Scientist: The target is a YolD-like family protein from Paenibacillus: MYAVPKPGKKTKSSRPSRDDFELQELAEKLEEAKESNARLNLTVWRMPEQVQGTIDKLDPGTQRVHIQTRFDGMLKVPFIDILSAERVE

The starting nanobody, numbered sequentially along its chain, is: QVQLVESGGGLVQPRGSLRLSCAASGFTLSDWFVSWYRQAPGKEREMVSTILVLFGVTNYSDSVKGRFTISRDNAKNTVYLHMNSLKPEDTAVYYCNARKRSLNPWGQGTQVTVSS

All structures and binding effects here are computed, not measured.

Binder R99 in CDR3 lies against target Q24 and hydrogen-bonds to it, while R101 makes a backbone hydrogen bond to target E28. Does R99W with R101N leave binding intact?

Colleague: No, it impairs predicted binding, and the variant has no reliable placement. Removing positive charges beside an acidic helix may be the cost, though neither change can be blamed alone.

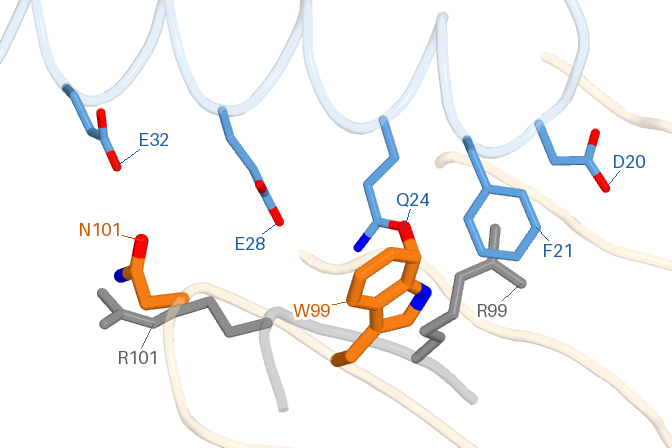
R99W and R101N near target Q24, E28 and E32, with old side chains gray, new ones orange and target residues blue. Throughout, dashed lines are the polar contacts of just the one model drawn; the text goes by what most predictions agree on, which may be fewer bonds.

Scientist: Binder F55 in CDR2 nestles among target A27, L58, Q63, V65 and F79. Briefly, how does F55L change binding?

Colleague: It erodes predicted binding and leaves the pose uncertain. Leucine is still hydrophobic, but probably cannot cover this largely nonpolar patch as the ring does.

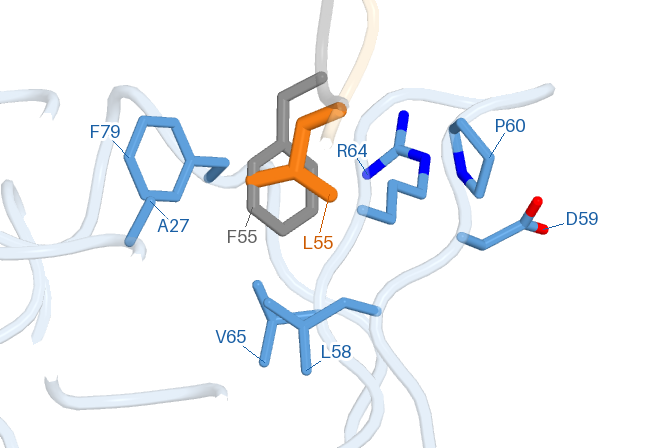
F55L near target A27, L58, V65 and F79.

Scientist: Does R99K, replacing the arginine bonded to target Q24, tighten or loosen the modelled complex?

Colleague: It loosens it, with no dependable new contacts. Lysine keeps the charge, so arginine's reach or its branched hydrogen-bonding group seems to matter.

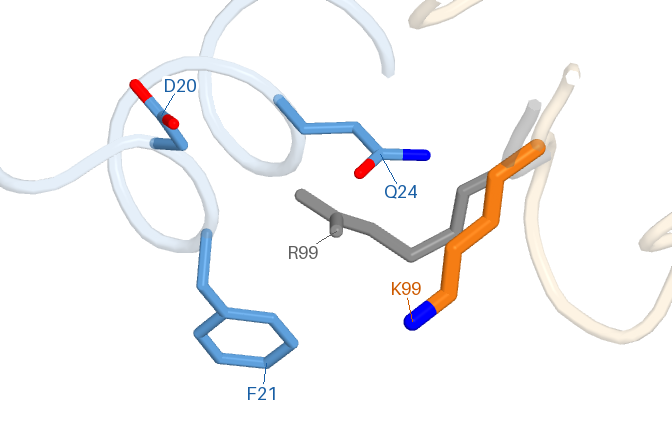
R99K near target D20, F21 and Q24.

Scientist: F55P replaces the ring lying against target L58, V65 and F79. Does it strengthen the binder's hold?

Colleague: No, predicted binding gets much weaker, and no clear pose emerges. Proline likely gives up most of that packing while also constraining the loop's backbone.

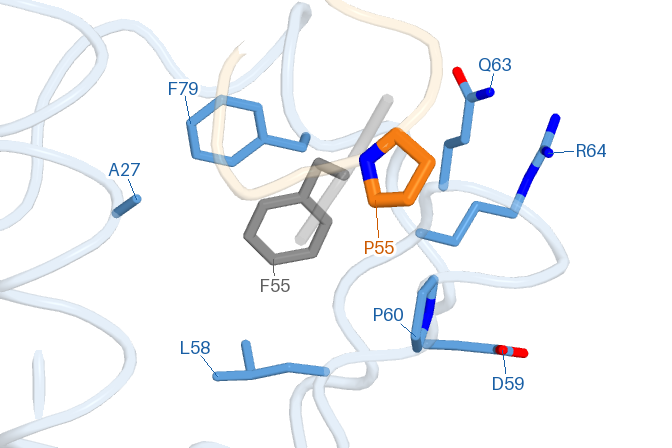
F55P laid onto the earlier design's pose, near target A27, L58 and F79.

Scientist: Binder L52 in CDR2 rests on target A27 and F79. Is L52P predicted to strengthen or weaken binding?

Colleague: To strengthen it, so this becomes the parent sequence. Proline only grazes target Q24, but binder F33 gains contact with target F21, F55 reaches target P60, and G56 makes a backbone hydrogen bond to target Q63. Binder D31 also escapes the like charge of target E31. Binder V57 loses target F79 and R99 loses its backbone bond to Q24, so the benefit probably comes from an overall resettling.

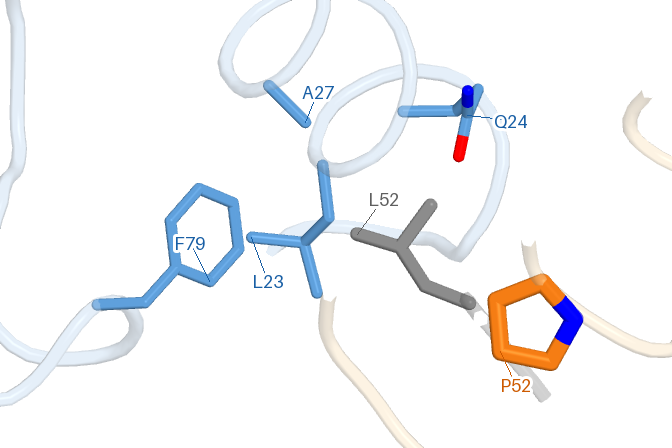
L52P near target L23, Q24, A27 and F79.

Scientist: Binder P52 now skims target Q24, and F55 contacts target L58 through P60, Q63 through V65, and F79. Does P52S with F55L leave binding intact?

Colleague: No, predicted binding suffers badly, and the arrangement is unresolved. F55L already hurts the starting design, and serine may add unwanted loop flexibility.

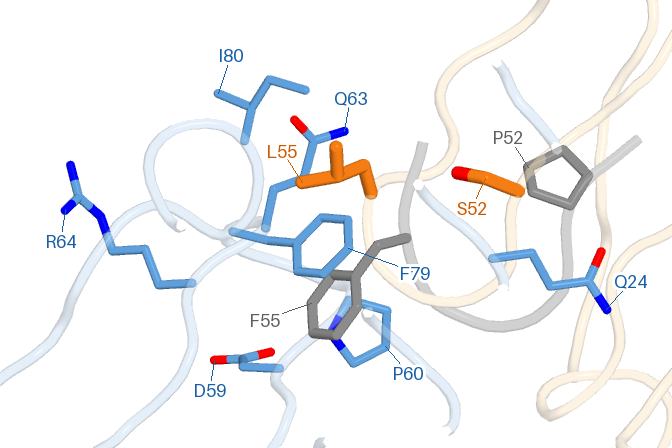
P52S and F55L near target Q24, P60, Q63 and F79.

Scientist: Binder G56 has that backbone bond to target Q63. What does G56F do?

Colleague: It sharply erodes predicted binding. There is no trustworthy pose to explain why, but a rigid ring may be too bulky here.

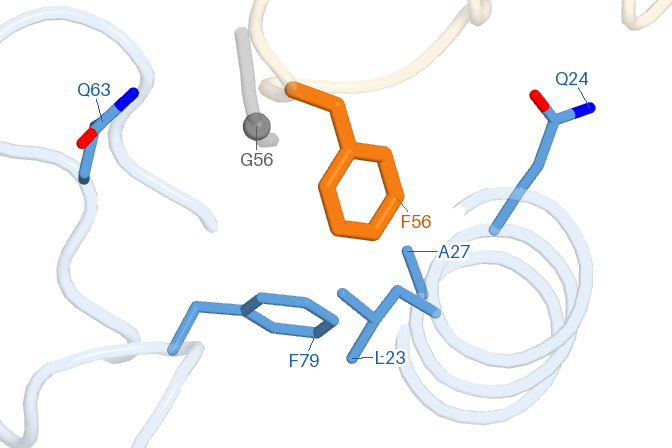
G56F near target A27, Q63 and F79.

Scientist: Binder R101 has a backbone bond to target E28, and now lies along target E32 in a salt bridge. Does R101S tighten or loosen the modelled complex?

Colleague: It loosens it. Serine hardly reaches E28 and leaves E32 behind. The lost charge pairing probably outweighs a new contact between binder L54 and target P60.

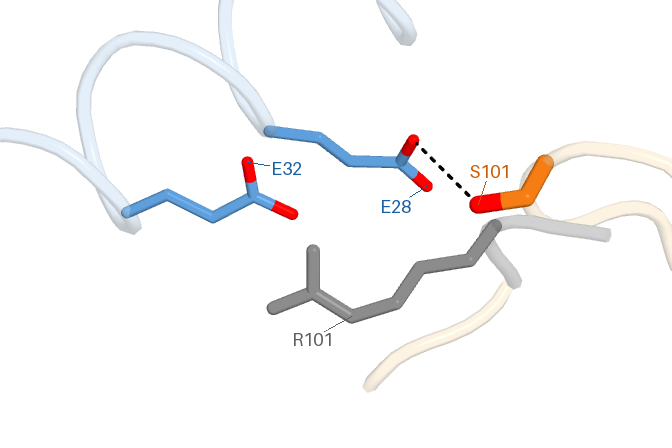
R101S near target E28 and E32.

Scientist: Binder T50 in CDR2 hydrogen-bonds to target D20. Does T50D strengthen the hold?

Colleague: No, predicted binding gets far weaker, with no settled pose. Replacing a hydroxyl donor with a carboxylate likely turns a hydrogen bond into repulsion.

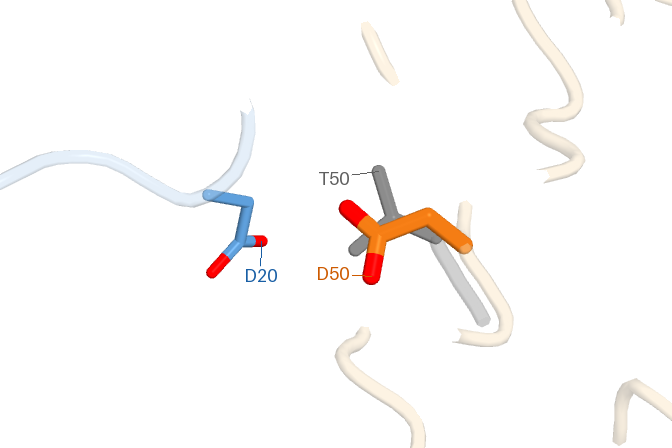
T50D near target D20.

Scientist: Binder F33 in CDR1 sits against target D20, F21 and Q24, while R99 now touches F21 and forms a salt bridge with target E25. Is F33Y with R99L predicted to strengthen or weaken binding?

Colleague: To weaken it greatly, leaving the contacts uncertain. Tyrosine's hydroxyl may crowd the helix, and leucine cannot pair with E25, but their effects cannot be separated.

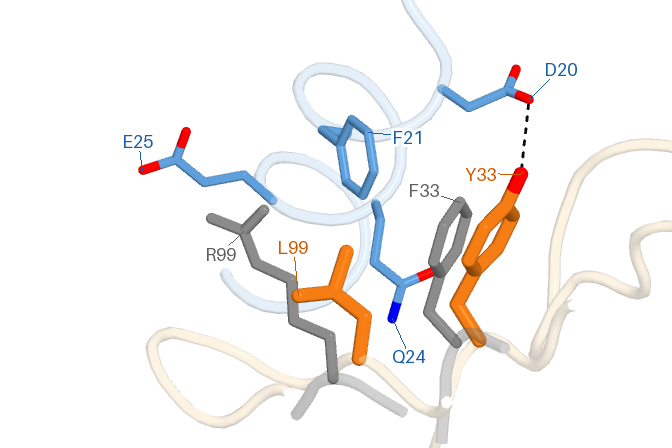
F33Y and R99L near target D20, F21, Q24 and E25.

Scientist: Does F33W alone, at that same contact with target D20, F21 and Q24, leave binding intact?

Colleague: No, it severely impairs predicted binding, and the binder cannot be placed reliably. The space against the helix is probably too tight for a larger ring.

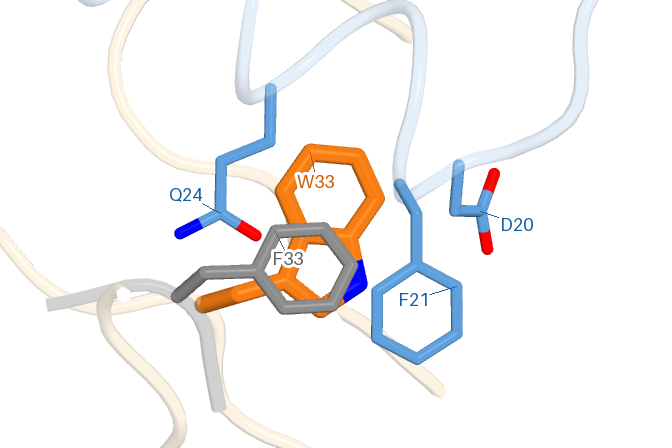
F33W near target D20, F21 and Q24.

Scientist: How does F55I, replacing the ring amid target L58, V65 and F79, change binding?

Colleague: It erodes predicted binding heavily, without a convincing pose. With leucine and proline also losing ground, this patch seems to need phenylalanine's size and flat shape beyond simple hydrophobicity.

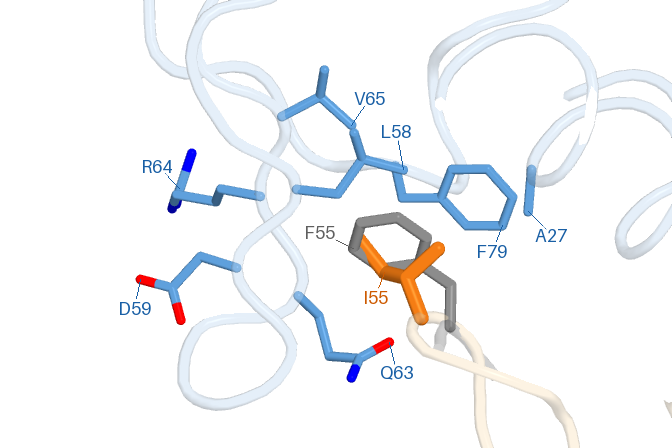
F55I near target L58, Q63, V65 and F79.

Scientist: Binder N59 in CDR2 touches target D20 and hydrogen-bonds to it. Does N59L tighten or loosen the modelled complex?

Colleague: It loosens it greatly, and the geometry is unclear. Leucine may shield D20's charge from water while offering no hydrogen bond in return.

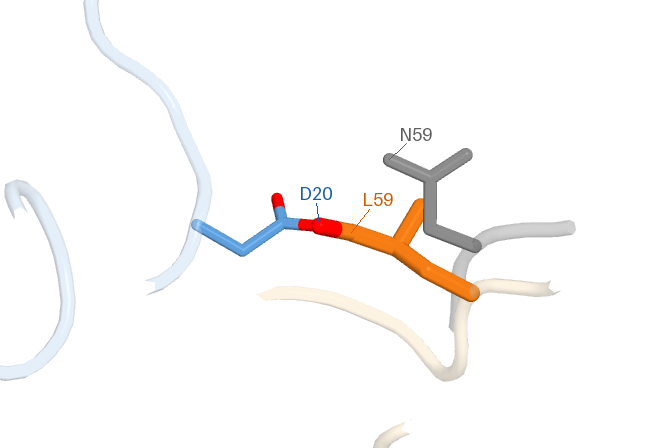
N59L near target D20.

Scientist: Binder L54 in CDR2 makes a backbone hydrogen bond to target Q63. Does L54F strengthen the hold?

Colleague: No, predicted binding gets weaker. The bond survives and the ring meets target E31 and P60, but binder F55 loses P60. The larger residue may compete with its neighbour for room.

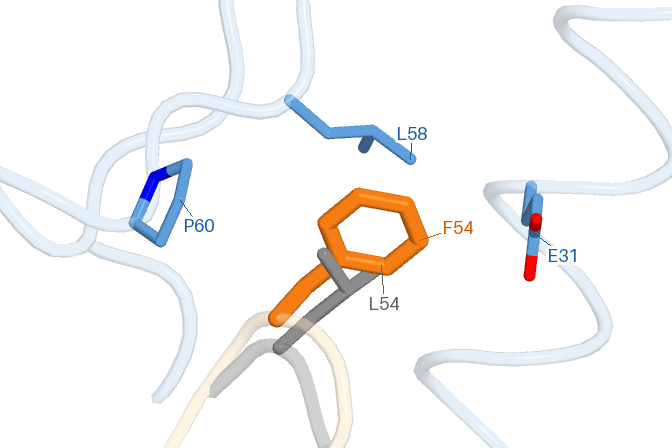
L54F near target E31, L58 and P60.

Scientist: Binder P52 makes only glancing contact with target Q24. Is P52I predicted to strengthen or weaken binding?

Colleague: To strengthen it, and I52 enters the parent sequence. Isoleucine settles against target L23. Binder D31 gains a backbone bond to Q24 and contact with target E31, despite their like charges. The new hydrophobic contact may help offset what is lost: binder F55's contact with P60, G56's bond to Q63 and R99's salt bridge with E25.

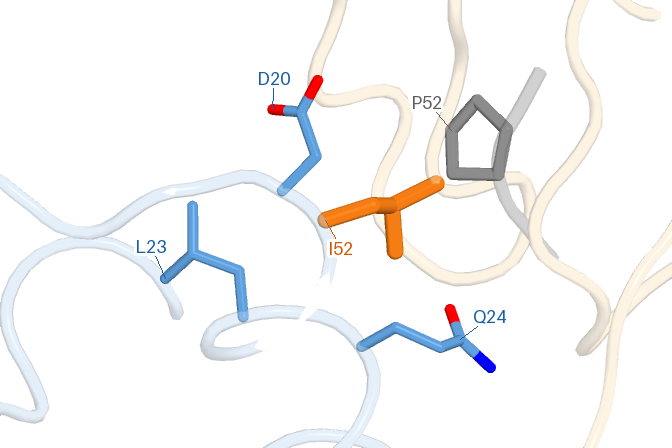
P52I near target D20, L23 and Q24.

Scientist: Binder R101 still bonds to target E28 and pairs with E32. Does R101L leave binding intact?

Colleague: No, predicted binding falls steeply, and no pose is credible. Like the serine result, this suggests that the acidic end of the helix favors a long, positive side chain.

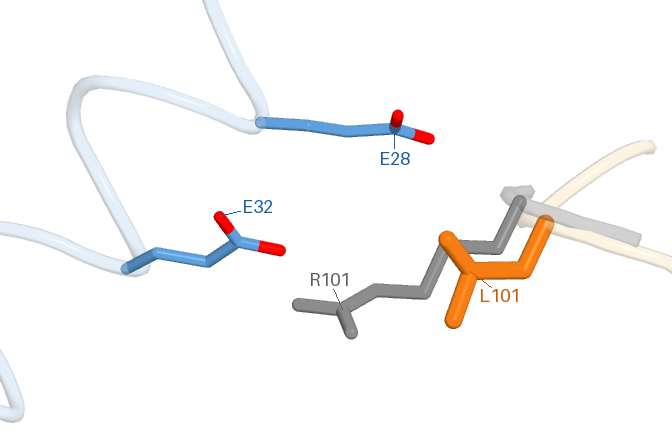
R101L near target E28 and E32.

Scientist: Binder D31 has its backbone bond to target Q24 and presses against the similarly charged target E31. What does D31N do to binding?

Colleague: It leaves predicted binding about as is, so the parent sequence keeps D31. Asparagine retains both contacts and replaces the repulsion with a hydrogen bond to E31, but binder N59 loses its bond to target D20. These effects may cancel.

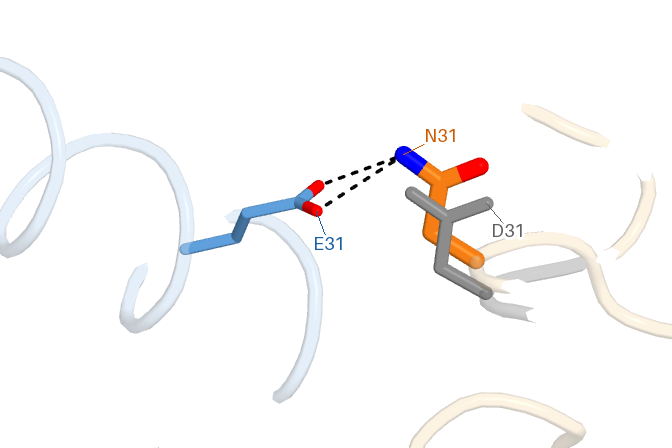
D31N near target E31.

Scientist: Binder F33 lies against target D20, F21 and Q24, while G56 just brushes target Q63. Does F33L with G56L tighten or loosen the modelled complex?

Colleague: It tightens it greatly, and both changes join the parent sequence. L33 keeps those contacts and adds a backbone bond to Q24. L56 leans on target P60 and makes a backbone bond to Q63. Binder T50 now also packs against D20, and L54 against target A27 and E31, although binder N59 and framework R72 lose their hydrogen bonds to D20 and P60, respectively. Less bulk at 33 and more at 56 may seat the binder better, but neither change earns the credit alone.

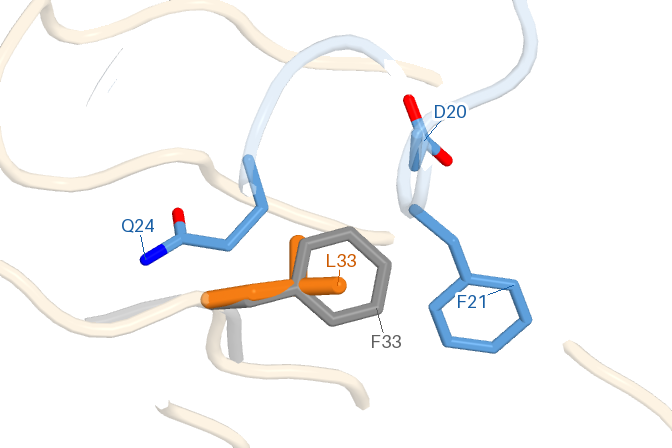
F33L near target D20, F21 and Q24.

Scientist: Binder L56 contacts target P60 and Q63, while K100 in CDR3 lies against target E28 and forms a salt bridge with E31. Does L56G with K100H strengthen the hold?

Colleague: No, predicted binding gets weaker. Glycine scarcely meets Q63, and histidine keeps E28 but offers E31 only a hydrogen bond. Binder L54 loses target A27 and E31, and F55 loses target L30. Reduced packing and the missing salt bridge could both contribute.

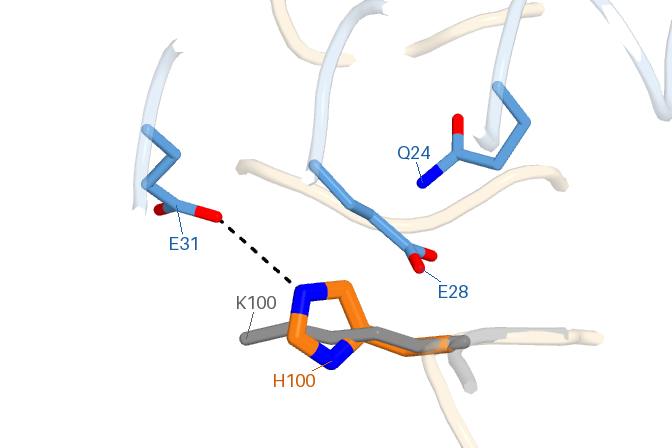
K100H near target Q24, E28 and E31.

Scientist: Which design is best overall?

Colleague: The one carrying F33L, L52I and G56L relative to the start. It is predicted to bind far better, with a confidently modelled interface: QVQLVESGGGLVQPRGSLRLSCAASGFTLSDWLVSWYRQAPGKEREMVSTIIVLFLVTNYSDSVKGRFTISRDNAKNTVYLHMNSLKPEDTAVYYCNARKRSLNPWGQGTQVTVSS

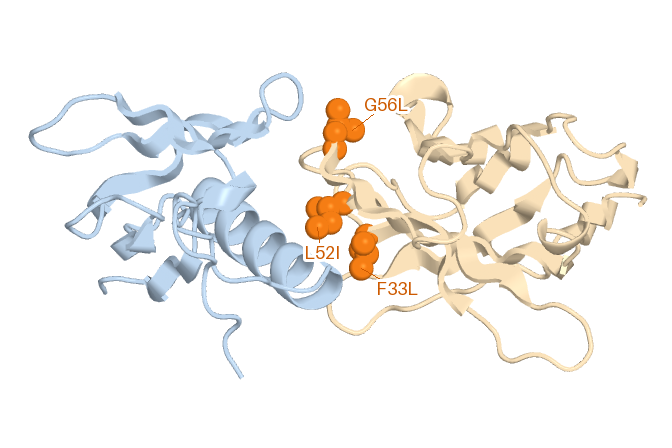
The whole final complex, with the target pale blue, the binder pale orange and side chains that differ from the start as orange spheres.

Scientist: What does this target want from a binder?

Colleague: The predictions favor a hydrophobic CDR2 built around F55, whose ring covers target A27, L30, L58, V65 and F79. Around it, they favor isoleucine at 52 against target L23, leucine at 54, and leucines at 33 and 56 as a pair, with backbone hydrogen bonds to target Q24 and Q63.

Along the acidic helix, they favor threonine at 50 as a hydrogen-bond partner for target D20, arginine at 99 beside target F21, and arginine at 101 paired with target E32. Lysine at 100 probably helps through target E31, while binder position 31 accepts aspartate or asparagine.

They argue against replacing the ring at 55, putting tryptophan at 33 or phenylalanine at 54 or 56, or removing the CDR3 arginines. Near target D20, they disfavor an acid at 50 or a nonpolar leucine at 59.